Engineer: The target is an acylphosphatase from Alphaproteobacteria.

Target sequence: MSRRVPAFPWTRRSWSSSEPGGSTMSGGRTAVLARITGRVQGVGYRAWTVRRAGAAGLDGWVRNRADGSVEALFAGPAAAVEAMLADCREGPPASLVAEVRTEPGDDPGSTGFGQRATA

Starting minibinder: QSEKLAEVDLEMEDGKKRRLELVLFKKGLSIEEHPADNPGVGATWKNIRTKEDAEKLIDWLKEAIKVQDGEKKEALEKMLKSVEEHKKKLQ

In silico complex, binder last:
């Protein structure tokens, strides 16, 4: 007999300002918007992200947010995106990641992975 | 490299099926929660860094255990023991 459990303590809040991305029918390509919190600014997180996402062949971007978090859009083969998200849990040596949250993202419509200005 | 210590599929109070995974990685312990059929999208990966983090998860696990049985209860109990042991190492 299956019984229901209470909401997970870190229940996700919506932070997307636009409609969810429509990546489900892309034949294995997905776009995922990630928000990374913790001690993640000023520790080389964005540069580290560009190197790893670029090496994985992912398209998208990474930026600092004014609230102290790092935001990233990863687009590419679903397995590569999943592996990149797992790497984000750890981050570069100087980082102390507290949480990674993901939502569907919009495909960036471009190739390559780089930094964007702080928002 | 990461190691999955335990996992369990649960039905949440909103009716959605979620998978919980307790993962040991280089920098510590993570609890990962995502749709049962899609681990990469709509997920939360929470690193258990402080005693407060651990206590919050322990309290939730105890409530979840009260309403589960069989293999799901056993998986949650394994998670609880692991988090309690990890808590001893935190500030």
């Amino acid at each position: 007999m299956s019984r229901r459990v209470p909401a997970f303590p870190w229940t996700r809040r919506s932070w997307s300002s636009s409609e969810p991305g429509g990546s489900t029918m892309s034949g294995g390509r997905t776009a995922v918007l990630a928000r990374i919190t913790g001690r993640v600014q000023g520790v080389g997180y964005r540069a580290w992200t560009v190197r790893r996402a670029g090496a994985a062949g992912l398209d998208g971007w990474v930026r600092n947010r004014a609230d102290g978090s790092v935001e990233a859009l990863f687009a590419g083969p679903a397995a590569a995106v999943e592996a990149m998200l797992a790497d984000c849990r750890e981050g570069p040596p100087a980082s102390l990641v507290a949480e990674v949250r993901t939502e569907p993202g919009d495909d960036p419509g471009s190739t390559g992975f780089g930094q964007r200005a702080t928002a | 490299q990461s190691e999955k210590l335990a996992e369990v599929d649960l039905e949440m109070e909103d009716g959605k099926k979620r998978r919980l995974e307790l993962v040991l990685f280089k920098k510590g312990l993570s609890i990962e929660e995502h749709p049962a059929d899609n681990p990469g999208v709509g997920a939360t990966w929470k690193n258990i860094r402080t005693k407060e983090d651990a206590e919050k998860l322990i309290d939730w696990l105890k409530e979840a255990i009260k309403v589960q049985d069989g293999e799901k209860k056993e998986a949650l109990e394994k998670m609880l023991k692991s988090v309690e042991e990890h808590k001893k190492k935190l500030q």

Analyst: All structures and effects here are computed rather than measured, with each verdict drawn from comparing predicted interfaces.

Engineer: Does the binder mutation W60Y increase binding, decrease it or leave it unchanged?

Analyst: Predicted binding increases greatly, making this mutant the running best. In the binder's first helix, Trp60 lies against the target's Val5, Phe8 and Pro9. Tyrosine keeps a hydrogen bond to the Pro6 backbone, loses one to Ala7, and rests along Pro6 through Pro9. The smaller ring may fit this loop better, and binder Thr44 also gains contact with target Phe8 and Trp10.

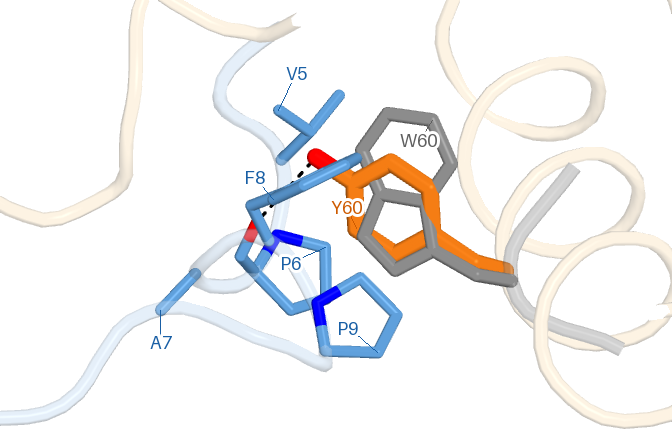
W60Y, with the old side chain gray, the new one orange and target residues Val5 through Pro9 blue. Each close-up shows one of several predicted models, with close polar atoms joined by dashes; the description keeps to bonds found in a majority of the models.

Engineer: With Tyr60 in place, what's the verdict on E55Q?

Analyst: Indifferent: no real change is predicted. Neither glutamate nor glutamine makes lasting contact with the target from this helix position, so its charge probably matters little.

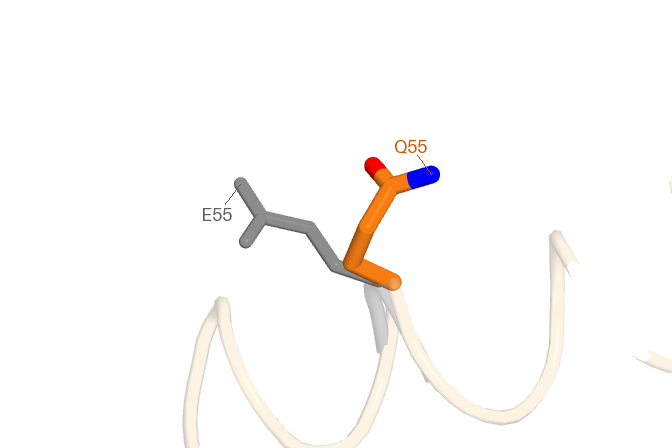
E55Q, with no target residue near enough to draw.

Engineer: Would you expect K46L to loosen the binder's hold?

Analyst: Yes, the predicted hold loosens sharply. Lys46, on the binder's fourth strand, leans against target Trp10. The leucine mutant cannot be placed reliably on the target, so I can only infer that a shorter, branched, uncharged side chain suits this spot poorly.

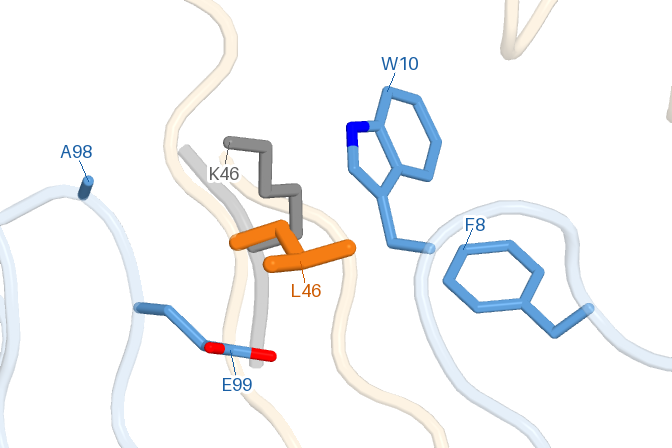
K46L beside target Phe8, Trp10, Ala98 and Glu99.

Engineer: How would you classify the effect of E32G?

Analyst: Modelled binding increases, and the mutation joins the running best. Glu32, on the binder's third strand, forms a salt bridge with target Arg89, which glycine gives up. Meanwhile, binder Asn47 gains a hydrogen bond to the Arg89 backbone, and binder Lys27 gains contact with target Glu90. Removing the side chain may let these residues settle better, although some other contacts disappear.

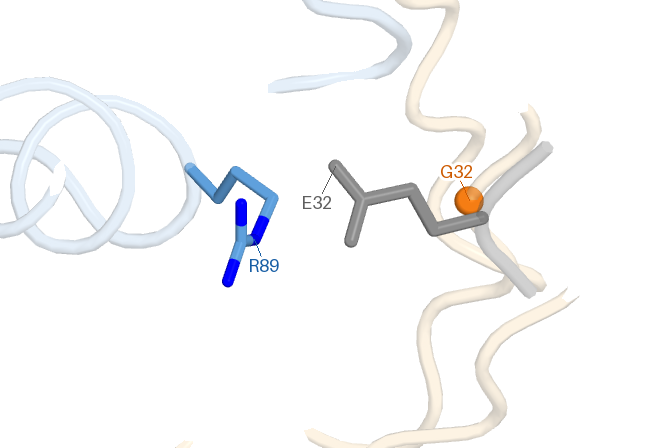
E32G beside target Arg89.

Engineer: What's the binding verdict on K27D?

Analyst: Unfavorable: much weaker predicted binding. From a binder loop, Lys27 donates hydrogen bonds to the target backbone at Glu90, Pro92 and Ser95. The mutant has no dependable bound structure, but aspartate cannot donate those bonds and would plausibly repel Glu90.

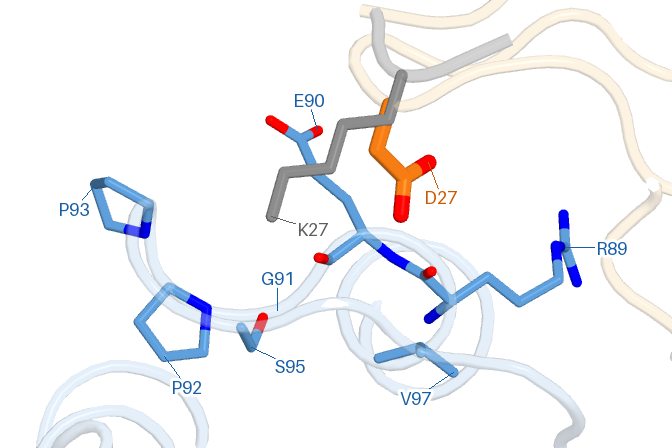
K27D laid onto the earlier design's pose, with target residues including Glu90, Pro92 and Ser95.

Engineer: Should E11K loosen the hold?

Analyst: No, the modelled hold is about the same. On the binder's first strand, a salt bridge with target Arg4 gives way to two neighboring positive charges. The backbone hydrogen bond with target Val5 survives and may matter more than the charge.

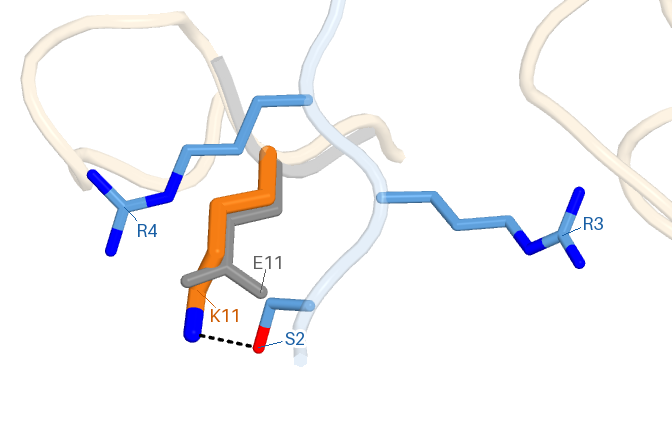
E11K near target Ser2, Arg3 and Arg4.

Engineer: Is binding increased, decreased or unchanged with S30R?

Analyst: Greatly decreased, in the prediction. Ser30, on the binder's third strand, only grazes target Arg89. Arginine presses against it and hydrogen-bonds to its backbone, while binder Lys26 and Arg49 lose contact with target Glu90 and Ala98, respectively. Bulk and positive charge beside Arg89 may disturb the surrounding fit.

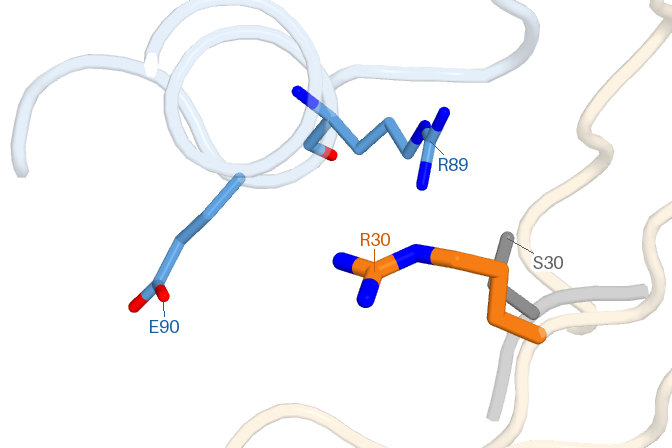
S30R beside target Arg89 and Glu90.

Engineer: What's your verdict on M12Q?

Analyst: Indifferent: computed binding hardly moves. Met12, on the binder's first strand, rests on target Val5, whereas glutamine only brushes Arg4 through Phe8. That hydrophobic contact appears dispensable.

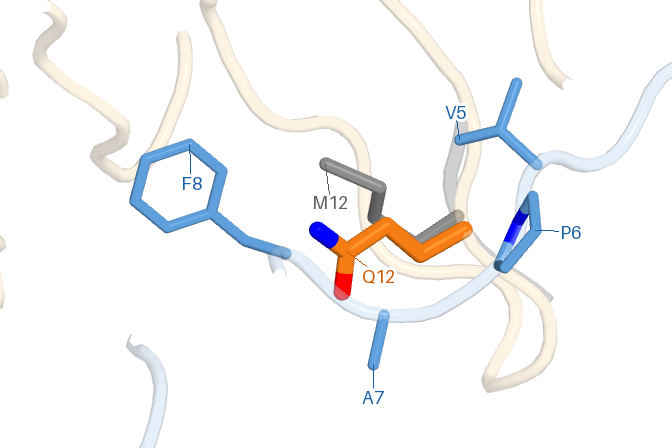
M12Q alongside target Val5 through Phe8.

Engineer: Would E33K weaken the grip?

Analyst: Yes, it is predicted to weaken. Both side chains touch target Phe8 from the binder's third strand. Lysine adds a hydrogen bond to target Thr11, while binder Glu13 loses its packing against target Val5. These contacts don't clearly explain the decline, though positive charge may be unwelcome near the target's arginine-rich N-terminal stretch.

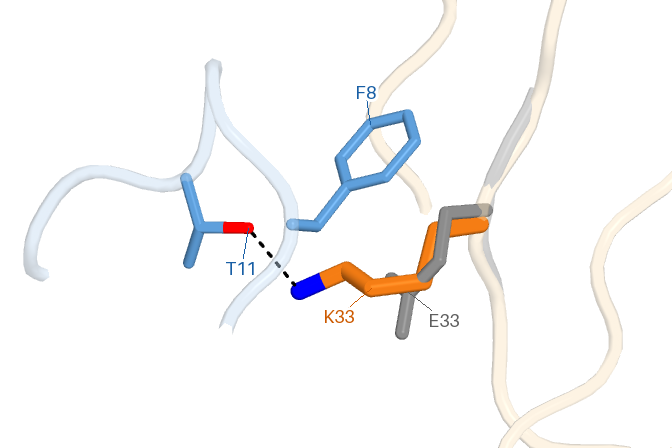
E33K near target Phe8 and Thr11.

Engineer: Classify the effect of E11F.

Analyst: Essentially unchanged, as modelled. Phenylalanine trades the salt bridge with target Arg4 for contact with Ser2. As with lysine, the backbone bond to target Val5 remains, again suggesting that the side chain is secondary.

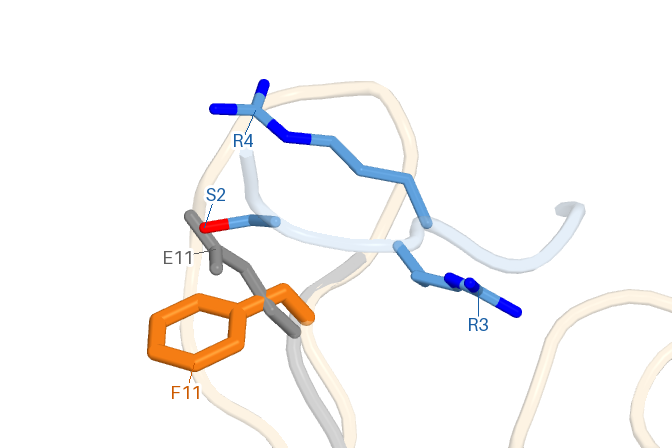
E11F near target Ser2, Arg3 and Arg4.

Engineer: And the verdict on G40L?

Analyst: Favorable: stronger predicted binding, so the running best now carries Leu40 along with Tyr60 and Gly32. In this binder loop, glycine offers only a backbone hydrogen bond to target Thr102. Leucine keeps it and reaches Ala78 and Glu82 on a target helix, probably burying nonpolar surface that glycine leaves exposed.

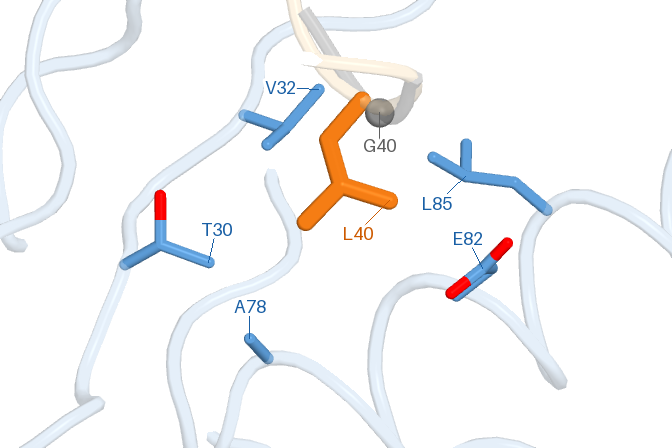
G40L with target Thr30, Val32, Ala78, Glu82 and Leu85.

Engineer: Would you expect K46R to loosen that design's hold?

Analyst: No, the expected hold is unchanged. Arginine keeps lysine's contact with target Trp10 and also reaches Ala98 and Glu99. Given the leucine result, a long, positive side chain seems to suit this site between an aromatic ring and an acid. The running best keeps lysine.

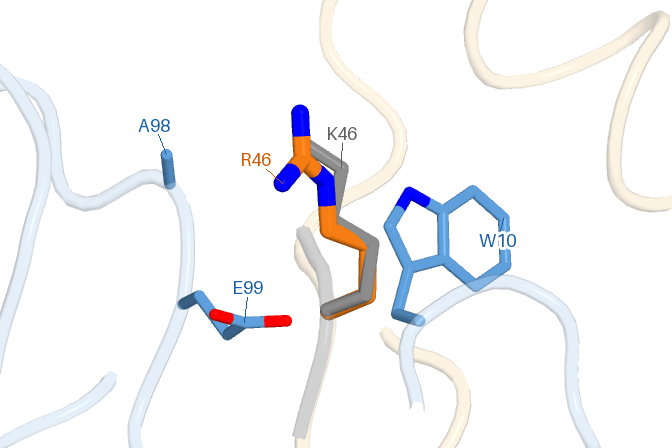
K46R beside target Trp10, Ala98 and Glu99.

Engineer: Does M12Y raise binding, lower it or leave it alone?

Analyst: Predicted binding stays level. Tyrosine extends methionine's contact from target Val5 through Phe8, while binder Glu13 loses a backbone hydrogen bond to target Arg4. The wider contact brings no evident benefit.

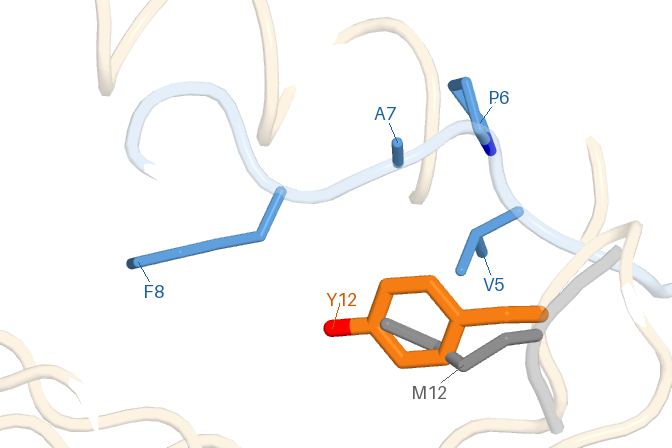
M12Y alongside target Val5 through Phe8.

Engineer: How do you judge M12F?

Analyst: Indifferent, by the prediction. Phenylalanine sits on target Val5 as methionine does. The same Glu13 bond is lost, and binder Asn38 and Pro39 pick up target Met25. Position 12 seems to accept polar and aromatic residues alike.

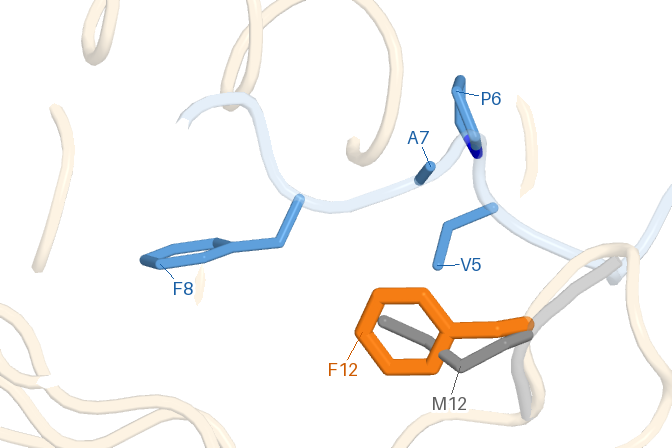
M12F alongside target Val5 through Phe8.

Engineer: Does I31V loosen the hold?

Analyst: No, the computed hold is much the same. Valine is one carbon smaller but still meets target Phe8 from the binder's third strand, which appears to be enough.

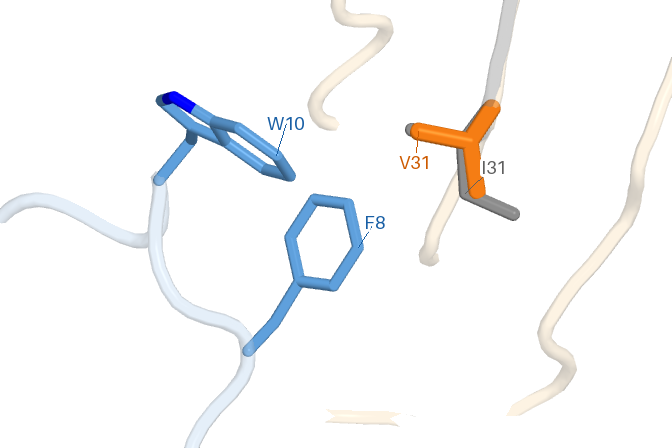
I31V near target Phe8 and Trp10.

Engineer: How does E33F affect binding?

Analyst: It is predicted to be unchanged. Phenylalanine touches target Phe8 as glutamate does, and binder Val67 gains contact with target Val5. Pairing the aromatic rings offers no apparent advantage.

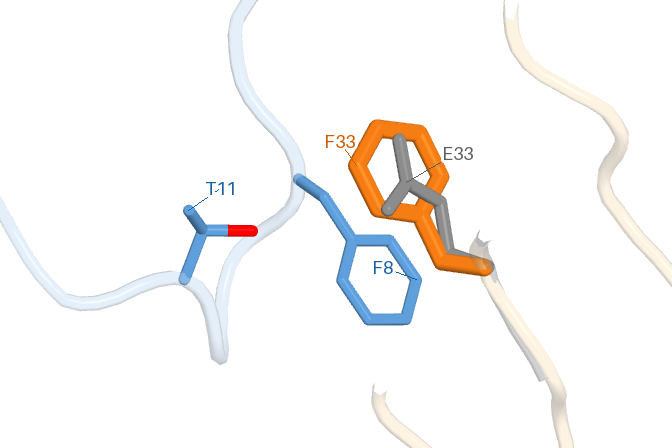
E33F near target Phe8 and Thr11.

Engineer: What's the binding verdict on E33H?

Analyst: Indifferent: no real change is expected. Histidine also keeps the contact with target Phe8, and binder Arg18 gains one with target Trp15. Since two largely neutral replacements are tolerated, lysine's penalty probably reflects its positive charge more than the missing acid.

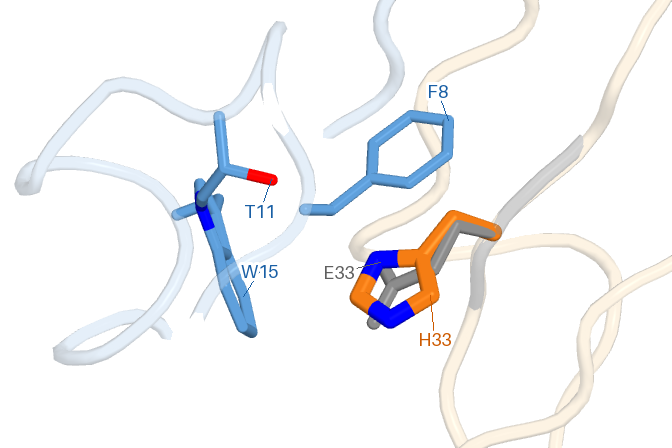
E33H near target Phe8, Thr11 and Trp15.

Engineer: Which design is best overall?

Analyst: The one combining W60Y, E32G and G40L, which is predicted to bind far better than the start, with a confidently modelled interface.

Its sequence: QSEKLAEVDLEMEDGKKRRLELVLFKKGLSIGEHPADNPLVGATWKNIRTKEDAEKLIDYLKEAIKVQDGEKKEALEKMLKSVEEHKKKLQ

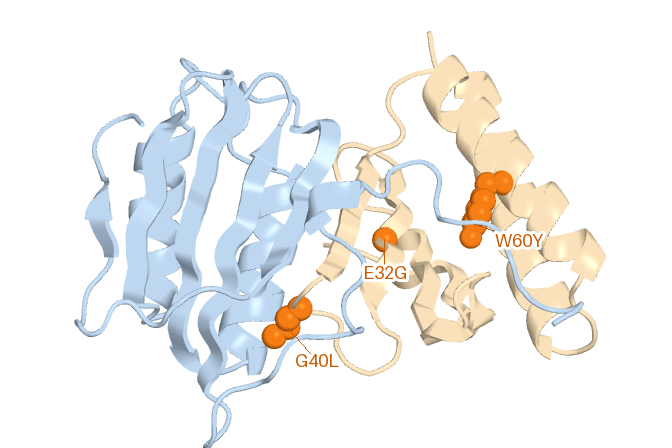
The final complex, with the target pale blue, the binder pale orange and the side chains that differ from the start as orange spheres.

Engineer: What does this target want from a binder?

Analyst: The predictions favor backbone pairing at two sites: the binder's fourth strand with target Ala98, Val100 and Thr102, and binder positions 11 and 13 with target Val5. Around that frame, they favor tyrosine over tryptophan at binder position 60, against the target's Pro6 to Pro9 loop, and leucine at 40, against target Ala78 and Glu82. They also favor lysine at 27 to bond with the target backbone around Glu90, lysine or arginine at 46 beside target Trp10, and small residues at 30 and 32 near target Arg89.

Binder positions 11 and 12 tolerate varied side chains, 31 accepts valine and 55 accepts glutamine. The predictions argue against aspartate at 27, arginine at 30, leucine at 46 and, less strongly, lysine at 33. An extra contact or salt bridge alone is no assurance of stronger predicted binding.